# Antibody variants against a Bombilactobacillus DUF2922 protein

The target was a DUF2922 domain-containing protein from Bombilactobacillus.

Target sequence: MRVLQLGFKTQSGKKRSLSLKYIDQNLDAATVLQQMQAIAAAKLFVKNNEEIYFEPVSAKYVETKEVPLF

Starting antibody Fv, numbered sequentially along each chain: VH: EVQLVESGGGLVQPGGSLRLSCAASGYTISSYFLHWVRQAPGKGLEWIGGILPGLSFSIFSPKFKGRFTISADTSKNTAYLQMNSLRAEDTAVYYCARLDGYSAYDYWGQGTLVTVSS VL: DIQMTQSPSSLSASVGDRVTITCRASSSIRREHFHWYQQKPGKAPKLLIYSASNLESGVPSRFSGSRSGTDFTLTISSLQPEDFATYYCQQLYSGVTFGQGTKVEIK

Predicted structure:
């Protein structure tokens, strides 16, 4: 199962990520950036008196593989 | 010109379900949050939740989480509000609204009336 | 959640009057997370003022907004007959909540 991990800089300059599960398509970079810009513009995501999804900085798909030894 | 048109409202019995549609024209819904807001007769405005259709990313007021879901079909430029386990207090006009770049609702639909009554 | 308390709940005024509506937030919020809407009977709400003080396109200049601390103010400098409506404030700093509304009636 792939997770789309969206990296943001917070309003105070810290790193924060938003992880989305159950994305059923491989989205291209331009599309993901456009969507991250919409998240930042929404200004709905405030924690500890700052916007936490303030500036898009990275995006990646993350997969976890388990290899049993026994 | 940007337009939003809600549909699917009507009379439903308590415990029932209903799906509302918000058909958008004049812009592509995938790039903007679209929110649902309701207004009980003679009452104020109440936020339900929203969706960013391009990522299928939805958010909800805690009051409605678990009973209502929000989805979108970008190929039809349409968002949906699925309402389950309806109660009399869910009787309201339901609006969809687009969130602009300043986090304000710059376009609203005309609303669709949902009446929950035995 | 942040509660938004509007005052007054309703008012009656004459054409030409200065009208002031106040919305108090239960805790501190930033200007960019605060908006005003106008709703006429039987119609959807319409954005009036965004980010506390910026007029939406097509809104007459008699409308203005300001903030002092946790108090947000909507002012109509010279009330017109078409300003008969209910006015709602909105915050989206912590969830999304609206004030209970202020109904403005023309004498």
């Amino acid at each position: 199962m792939r997770v789309l991990q969206l990296g943001f800089k917070t309003q105070s300059g810290k790193k924060r990520s938003l992880s989305l599960k159950y994305i059923d398509q491989n989205l291209d970079a331009a599309t993901v950036l456009q969507q991250m810009q919409a998240i930042a513009a929404a200004k709905l995501f405030v924690k500890n008196n700052e916007e936490i999804y303030f500036e898009p900085v990275s995006a990646k798909y993350v997969e976890t593989k388990e290899v049993p030894l026994f | 010109e940007v337009q939003l048109v809600e549909s699917g409202g009507g009379l439903v019995q308590p415990g029932g379900s209903l799906r509302l549609s918000c058909a958008a024209s004049g812009y592509t819904i995938s790039s903007y949050f679209l929110h649902w807001v309701r207004q009980a007769p003679g009452k104020g405005l109440e936020w339900i939740g929203g969706i960013l259709p391009g990522l299928s990313f939805s958010i909800f007021s805690p009051k409605f989480k678990g009973r209502f879901t929000i989805s979108a079909d970008t190929s039809k430029n349409t968002a949906y509000l699925q309402m389950n386990s309806l109660r009399a207090e869910d009787t309201a006009v339901y609006y969809c609204a687009r969130l602009d770049g300043y986090s304000a609702y710059d376009y609203w639909g005309q609303g669709t009336l949902v009446t929950v009554s035995s | 959640d942040i509660q938004m308390t509007q005052s007054p709940s309703s008012l009656s005024a004459s054409v030409g009057d200065r009208v002031t509506i106040t919305c108090r937030a239960s805790s501190s919020i930033r200007r960019e997370h605060f908006h005003w809407y106008q709703q006429k009977p039987g119609k959807a709400p319409k954005l009036l003022i965004y980010s506390a003080s910026n007029l939406e396109s097509g809104v007459p200049s008699r409308f203005s907004g300001s903030r002092s601390g946790t108090d947000f103010t909507l002012t109509i400098s010279s009330l017109q007959p078409e300003d008969f409506a209910t006015y709602y404030c909105q915050q989206l700093y912590s969830g999304v909540t609206f004030g209970q509304g202020t109904k403005v009636e023309i004498k």

All structures were computed, and whether a substitution strengthened, weakened or maintained binding was predicted rather than measured.

## Light-chain loops and CDR-H1

L:S94G sharply decreased predicted affinity relative to the parent, here the starting design. L:Ser94, in CDR-L3, had no persistent contact with the target, yet the glycine variant could not be placed reliably. Glycine may have loosened a loop whose preceding residues, L:Leu92 and L:Tyr93, lay against the target's Lys43, Leu44, Val46 and Asn49.

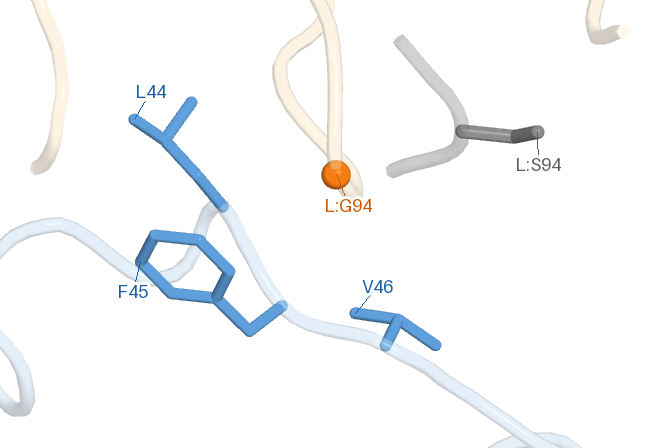
L:S94G overlaid on the parent's pose near Leu44, Phe45 and Val46, with the old side chain gray, the new one orange and target residues blue. The close-ups each come from a single predicted structure, whose polar contacts are dashed; the text counts only contacts that most of the models share.

H:S31L scored far below the parent. The CDR-H1 serine had rested against Gln34 of the target helix and hydrogen-bonded to it, whereas leucine gave no dependable binding mode. The larger side chain perhaps fitted poorly so close to the helix.

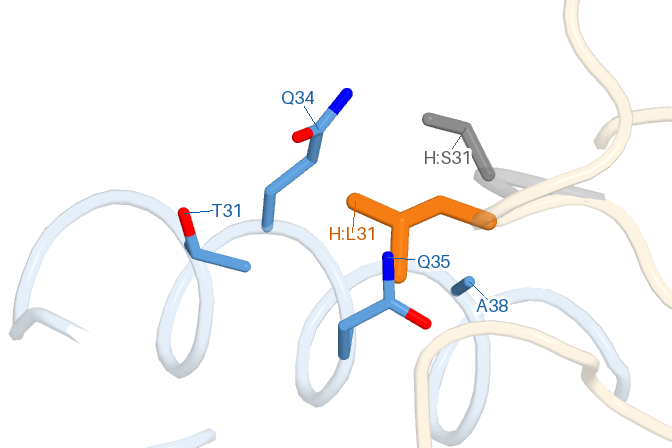
H:S31L overlaid on the parent's pose, beside target Thr31, Gln34, Gln35 and Ala38.

L:R30H was computed to be strongly unfavorable. From CDR-L1, the arginine had hydrogen-bonded to the target's Gln11 and to the backbone of Asn49. Histidine is shorter and usually neutral, but the variant's placement was too uncertain to show which difference, if either, mattered.

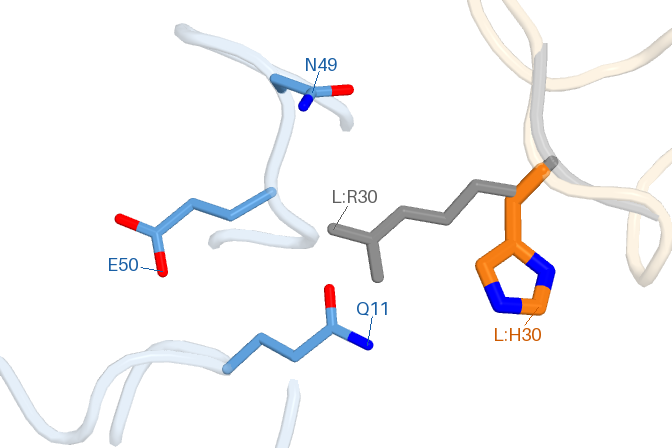
L:R30H overlaid on the parent's pose, near Gln11, Asn49 and Glu50.

## CDR-H2 and the target helix

Predicted affinity decreased with H:L52F/H:G54T/L:E32D, and the binding pose changed. H:Leu52 had covered the target's Gln35, Ala38 and Ile39, of which phenylalanine kept only Ile39. Threonine lost the hydrogen bond from the H:Gly54 backbone to Gln35. L:Glu32 had sat against Lys43, close to the like-charged Glu51, while aspartate formed a salt bridge with Arg16. Extra bulk in CDR-H2 may have displaced the helix, though the three effects could not be separated.

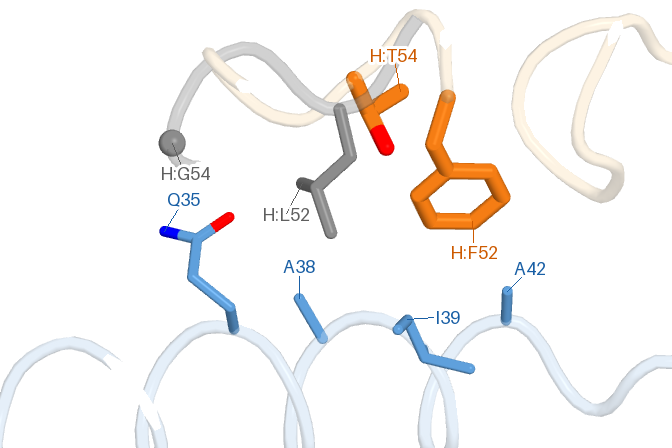
H:L52F and H:G54T with target Gln35, Ala38, Ile39 and Ala42.

H:G54P/H:L55V/L:Y93H scored far below the parent and yielded no trustworthy complex. In the parent, H:Gly54 bonded to Gln35, H:Leu55 touched Leu20 and Gln35, and L:Tyr93 lay against Val46 and Asn49, hydrogen-bonding to the latter. Proline restricts the backbone, valine shortens the reach and histidine offers less hydrophobic surface; any of these could have contributed.

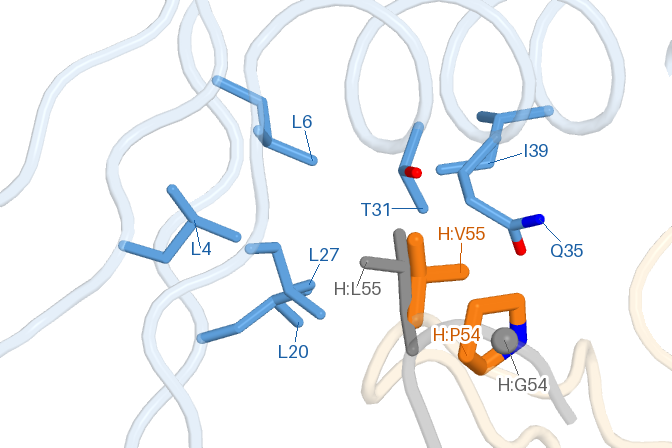
H:L55V and H:G54P overlaid on the parent's pose, with target residues including Leu20, Gln35 and Ile39.

## CDR-H3 and the light-chain contacts

H:Y102K increased predicted affinity and became the new parent. Neither tyrosine nor lysine at this CDR-H3 position made lasting contact with the target. Elsewhere, H:Leu55 gained a contact with Ile23, and L:Tyr93 drew away from Asn49. These shifts did not clearly explain the gain, which was presumably indirect.

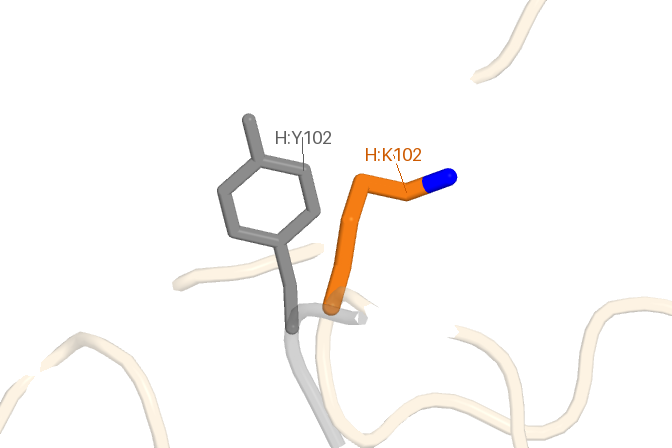
H:Y102K, with no target residue close enough to be drawn.

L:Y93F scored above that parent and was also carried forward. The tyrosine had by then been touching only Val46, whereas phenylalanine reached both Val46 and Asn49. H:Ser103 also settled against Ala42 and Lys43, and L:His33 gained a hydrogen bond to Glu51, although H:Leu99 lost Leu44. The ring apparently mattered more than the hydroxyl, whose removal may have let it seat more closely.

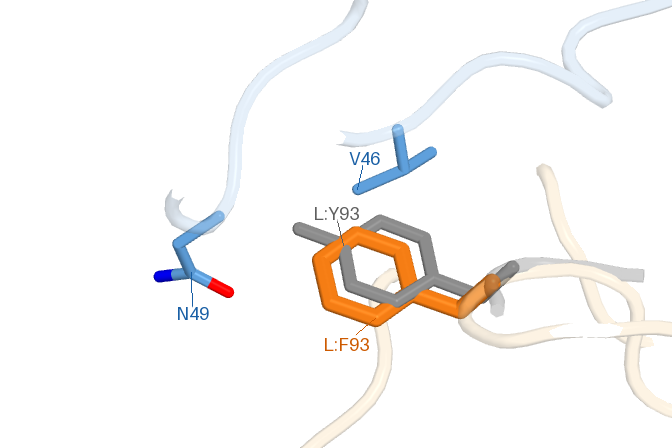
L:Y93F beside target Val46 and Asn49.

With L:R30I, predicted affinity decreased. Isoleucine only grazed Gln11 and could reproduce neither of the arginine's hydrogen bonds, to Gln11 and the Asn49 backbone. L:Leu92 also lost Lys43, while L:Glu32 was no longer near Glu51. The branched side chain may have disturbed how the neighboring light-chain residues met the target.

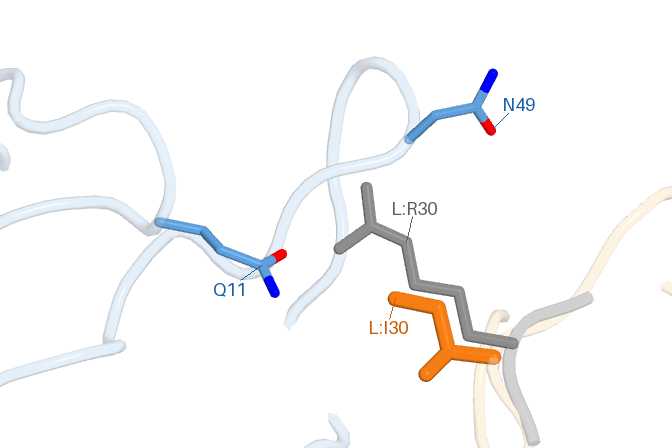
L:R30I near target Gln11 and Asn49.

## Across the helix and the Lys43–Glu51 loop

H:S30K/H:S31V/L:F93I was computed to be highly unfavorable. H:Lys30 kept the serine's backbone hydrogen bond to Gln35, but H:Val31 exchanged a backbone bond to Gln34 for simple packing. L:Ile93 held Val46 without reaching Asn49, as the ring had. The H:Gly54 bond to Gln35 and the L:Leu92 contact with Lys43 also disappeared, so the damage seemed spread over both chains.

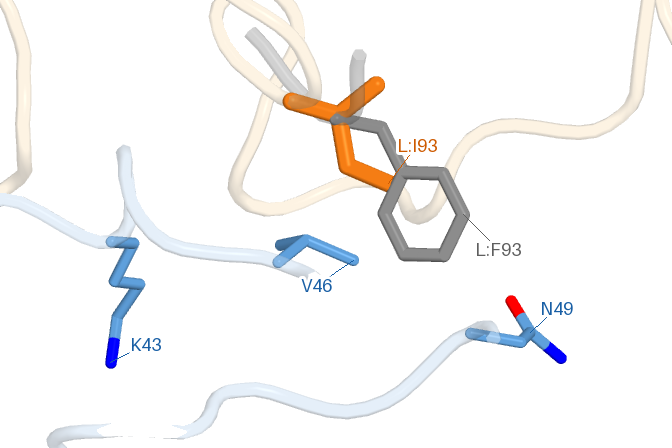
L:F93I with target Lys43, Val46 and Asn49.

A large decrease in predicted affinity followed H:S31Y/H:G54S/H:F57V. H:Tyr31 and H:Ser54 lay against the helix but lacked their predecessors' backbone hydrogen bonds to Gln34 and Gln35, respectively. H:Phe57 had spanned a hydrophobic patch of Leu18, Leu20, Ile39 and Phe45, where valine retained only Leu20 and Phe45. H:Ile59 picked up Leu44, but H:Leu55 lost a backbone bond to Gln35 and H:Ser103 left Ala42. Thinner coverage of the patch was one plausible cause among several.

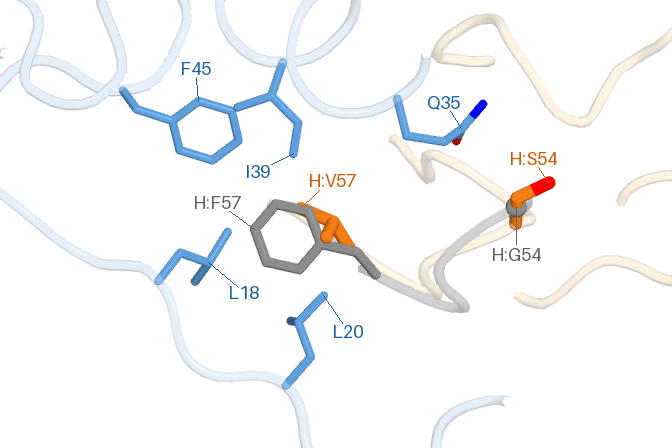
H:F57V and H:G54S with target Leu18, Leu20, Gln35, Ile39 and Phe45.

H:S31T/L:H33Y/L:F93M scored well beneath the parent, by a large margin. Threonine touched Gln34 without the serine's backbone bond. L:Tyr33 kept the hydrogen bond to Glu51 and added contact with Val46, but lost the histidine's bond to the Lys43 backbone. L:Met93 reached Val46 and missed Asn49. H:Leu99 regained Leu44, while H:Ser103 stopped resting against Ala42 and Lys43. Histidine may have suited the target loop better because its compact ring could bond to both Lys43 and Glu51.

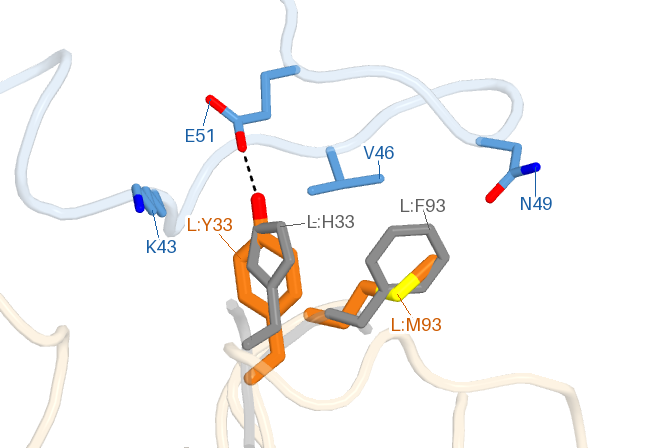
L:H33Y and L:F93M with target Lys43, Val46, Asn49 and Glu51.

H:S31G/H:L99I/L:L92Y was computed to be unfavorable. Glycine gave up the bond to Gln34 and only brushed Gln35 and Ala38, while H:Ile99 preserved the leucine's contact with Ala42. L:Tyr92 kept Leu44 but, unlike leucine, missed Lys43. H:His35 also lost Leu44 and H:Ser103 lost Lys43, despite a new bond from H:Ser103 to the Ala41 backbone. A looser hold on the start of the target loop may have been responsible.

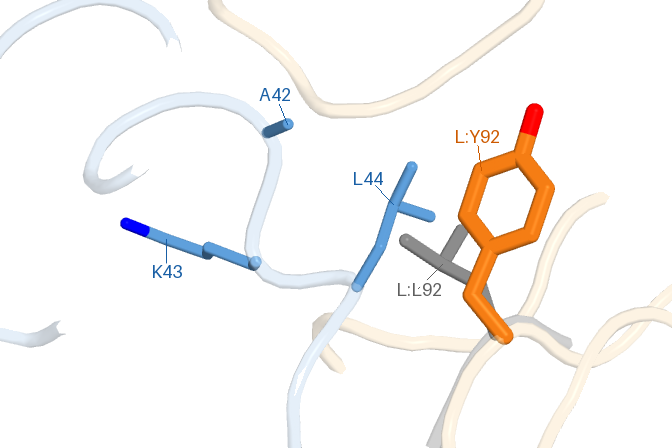
L:L92Y beside target Ala42, Lys43 and Leu44.

## The hydrophobic center and its rim

H:F33V caused a steep drop in predicted affinity. The CDR-H1 phenylalanine had bridged Ile39 and Ala42 of the helix and Phe45 of the following loop. With valine, no reliable arrangement of the complex emerged. Such a short side chain probably could not fill this hydrophobic space.

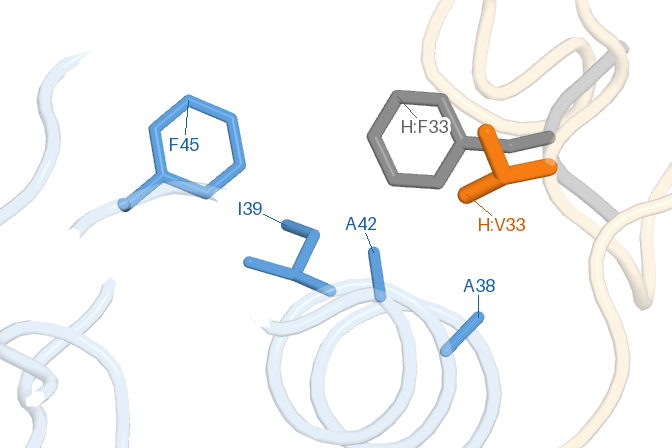
H:F33V with target Ala38, Ile39, Ala42 and Phe45.

L:R30F left predicted affinity essentially unchanged, and the parent was retained. Phenylalanine made only glancing contact with Gln11 and Asn49, so the arginine's hydrogen bonds appeared dispensable. As with isoleucine, L:Glu32 was no longer near Glu51, but this time L:Leu92 kept Lys43. The contacts did not fully explain why phenylalanine was tolerated when histidine and isoleucine were not.

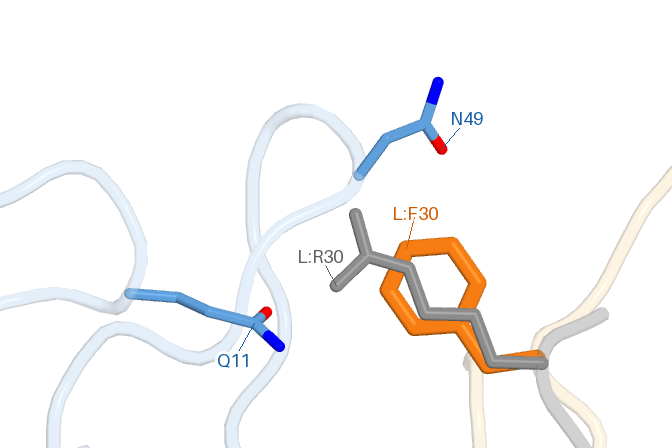
L:R30F near target Gln11 and Asn49.

Predicted affinity increased with H:S31P/H:F57I/H:S103G, which became the parent. Proline rested against Gln34 in place of the serine's backbone bond. H:Ile57 kept Leu20 and Ile39 but released Leu18 and Phe45. H:Gly103 replaced the serine's contacts with Ala42 and Lys43 by a backbone-to-backbone hydrogen bond with Ala41. Around them, H:Ser30 added a bond to Gln35, H:Phe33 reached Ala38 and H:Ile59 reached Leu44. H:His35 lost Leu44, and the bonds from H:Gly54 to Gln35 and L:Arg30 to Gln11 lapsed. The heavy chain may have fitted the helix more snugly, but no substitution could be credited individually.

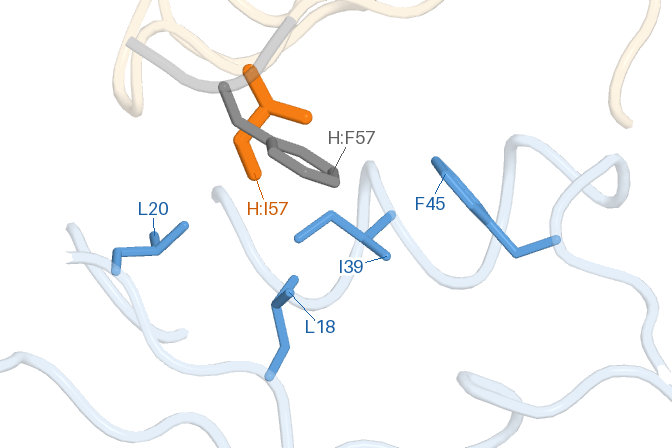
H:F57I with target Leu18, Leu20, Ile39 and Phe45.

## What the target asked of a binder

The best design combined H:S31P/H:F57I/H:Y102K/H:S103G/L:Y93F. It scored far above the starting antibody, and its interface was modelled with confidence.

Final sequence: VH: EVQLVESGGGLVQPGGSLRLSCAASGYTISPYFLHWVRQAPGKGLEWIGGILPGLSISIFSPKFKGRFTISADTSKNTAYLQMNSLRAEDTAVYYCARLDGKGAYDYWGQGTLVTVSS VL: DIQMTQSPSSLSASVGDRVTITCRASSSIRREHFHWYQQKPGKAPKLLIYSASNLESGVPSRFSGSRSGTDFTLTISSLQPEDFATYYCQQLFSGVTFGQGTKVEIK

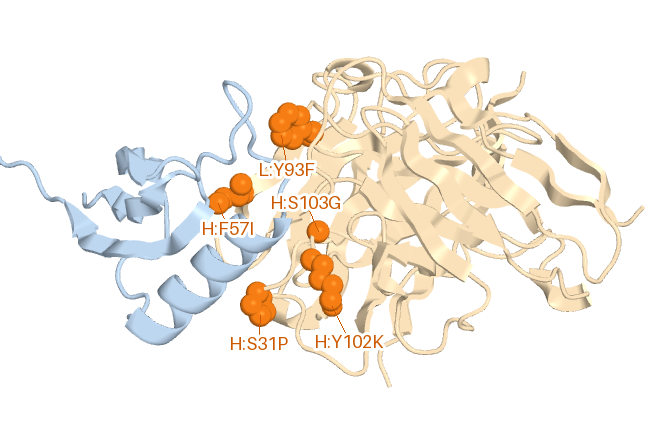
The final complex, with the target pale blue, the binder pale orange and side chains that differ from the start as orange spheres.

The predictions favored hydrophobic coverage of the target's Leu20, Ala38, Ile39, Ala42, Leu44 and Phe45. The aromatic ring of H:Phe33 was central, supported by the aliphatic H:Leu52, H:Leu55, H:Ile57, H:Ile59 and H:Leu99. Along the helix, they favored compact residues: H:Ser30 bonding to Gln35, H:Pro31 against Gln34 and H:Gly103 meeting the Ala41 backbone. On the following loop, they favored L:His33 bonding to Lys43 and Glu51, L:Leu92 across Lys43 and Leu44, and the ring of L:Phe93 over Val46 and Asn49. Lysine was preferred to tyrosine at H:102 despite making no steady contact.

Single substitutions argued against valine at H:33, leucine at H:31, glycine at L:94, and histidine or isoleucine at L:30, where arginine and phenylalanine both served. Replacing H:Gly54, enlarging L:Leu92 or giving up the ring at L:93 was also disfavored in the predictions, though only in combination with other changes.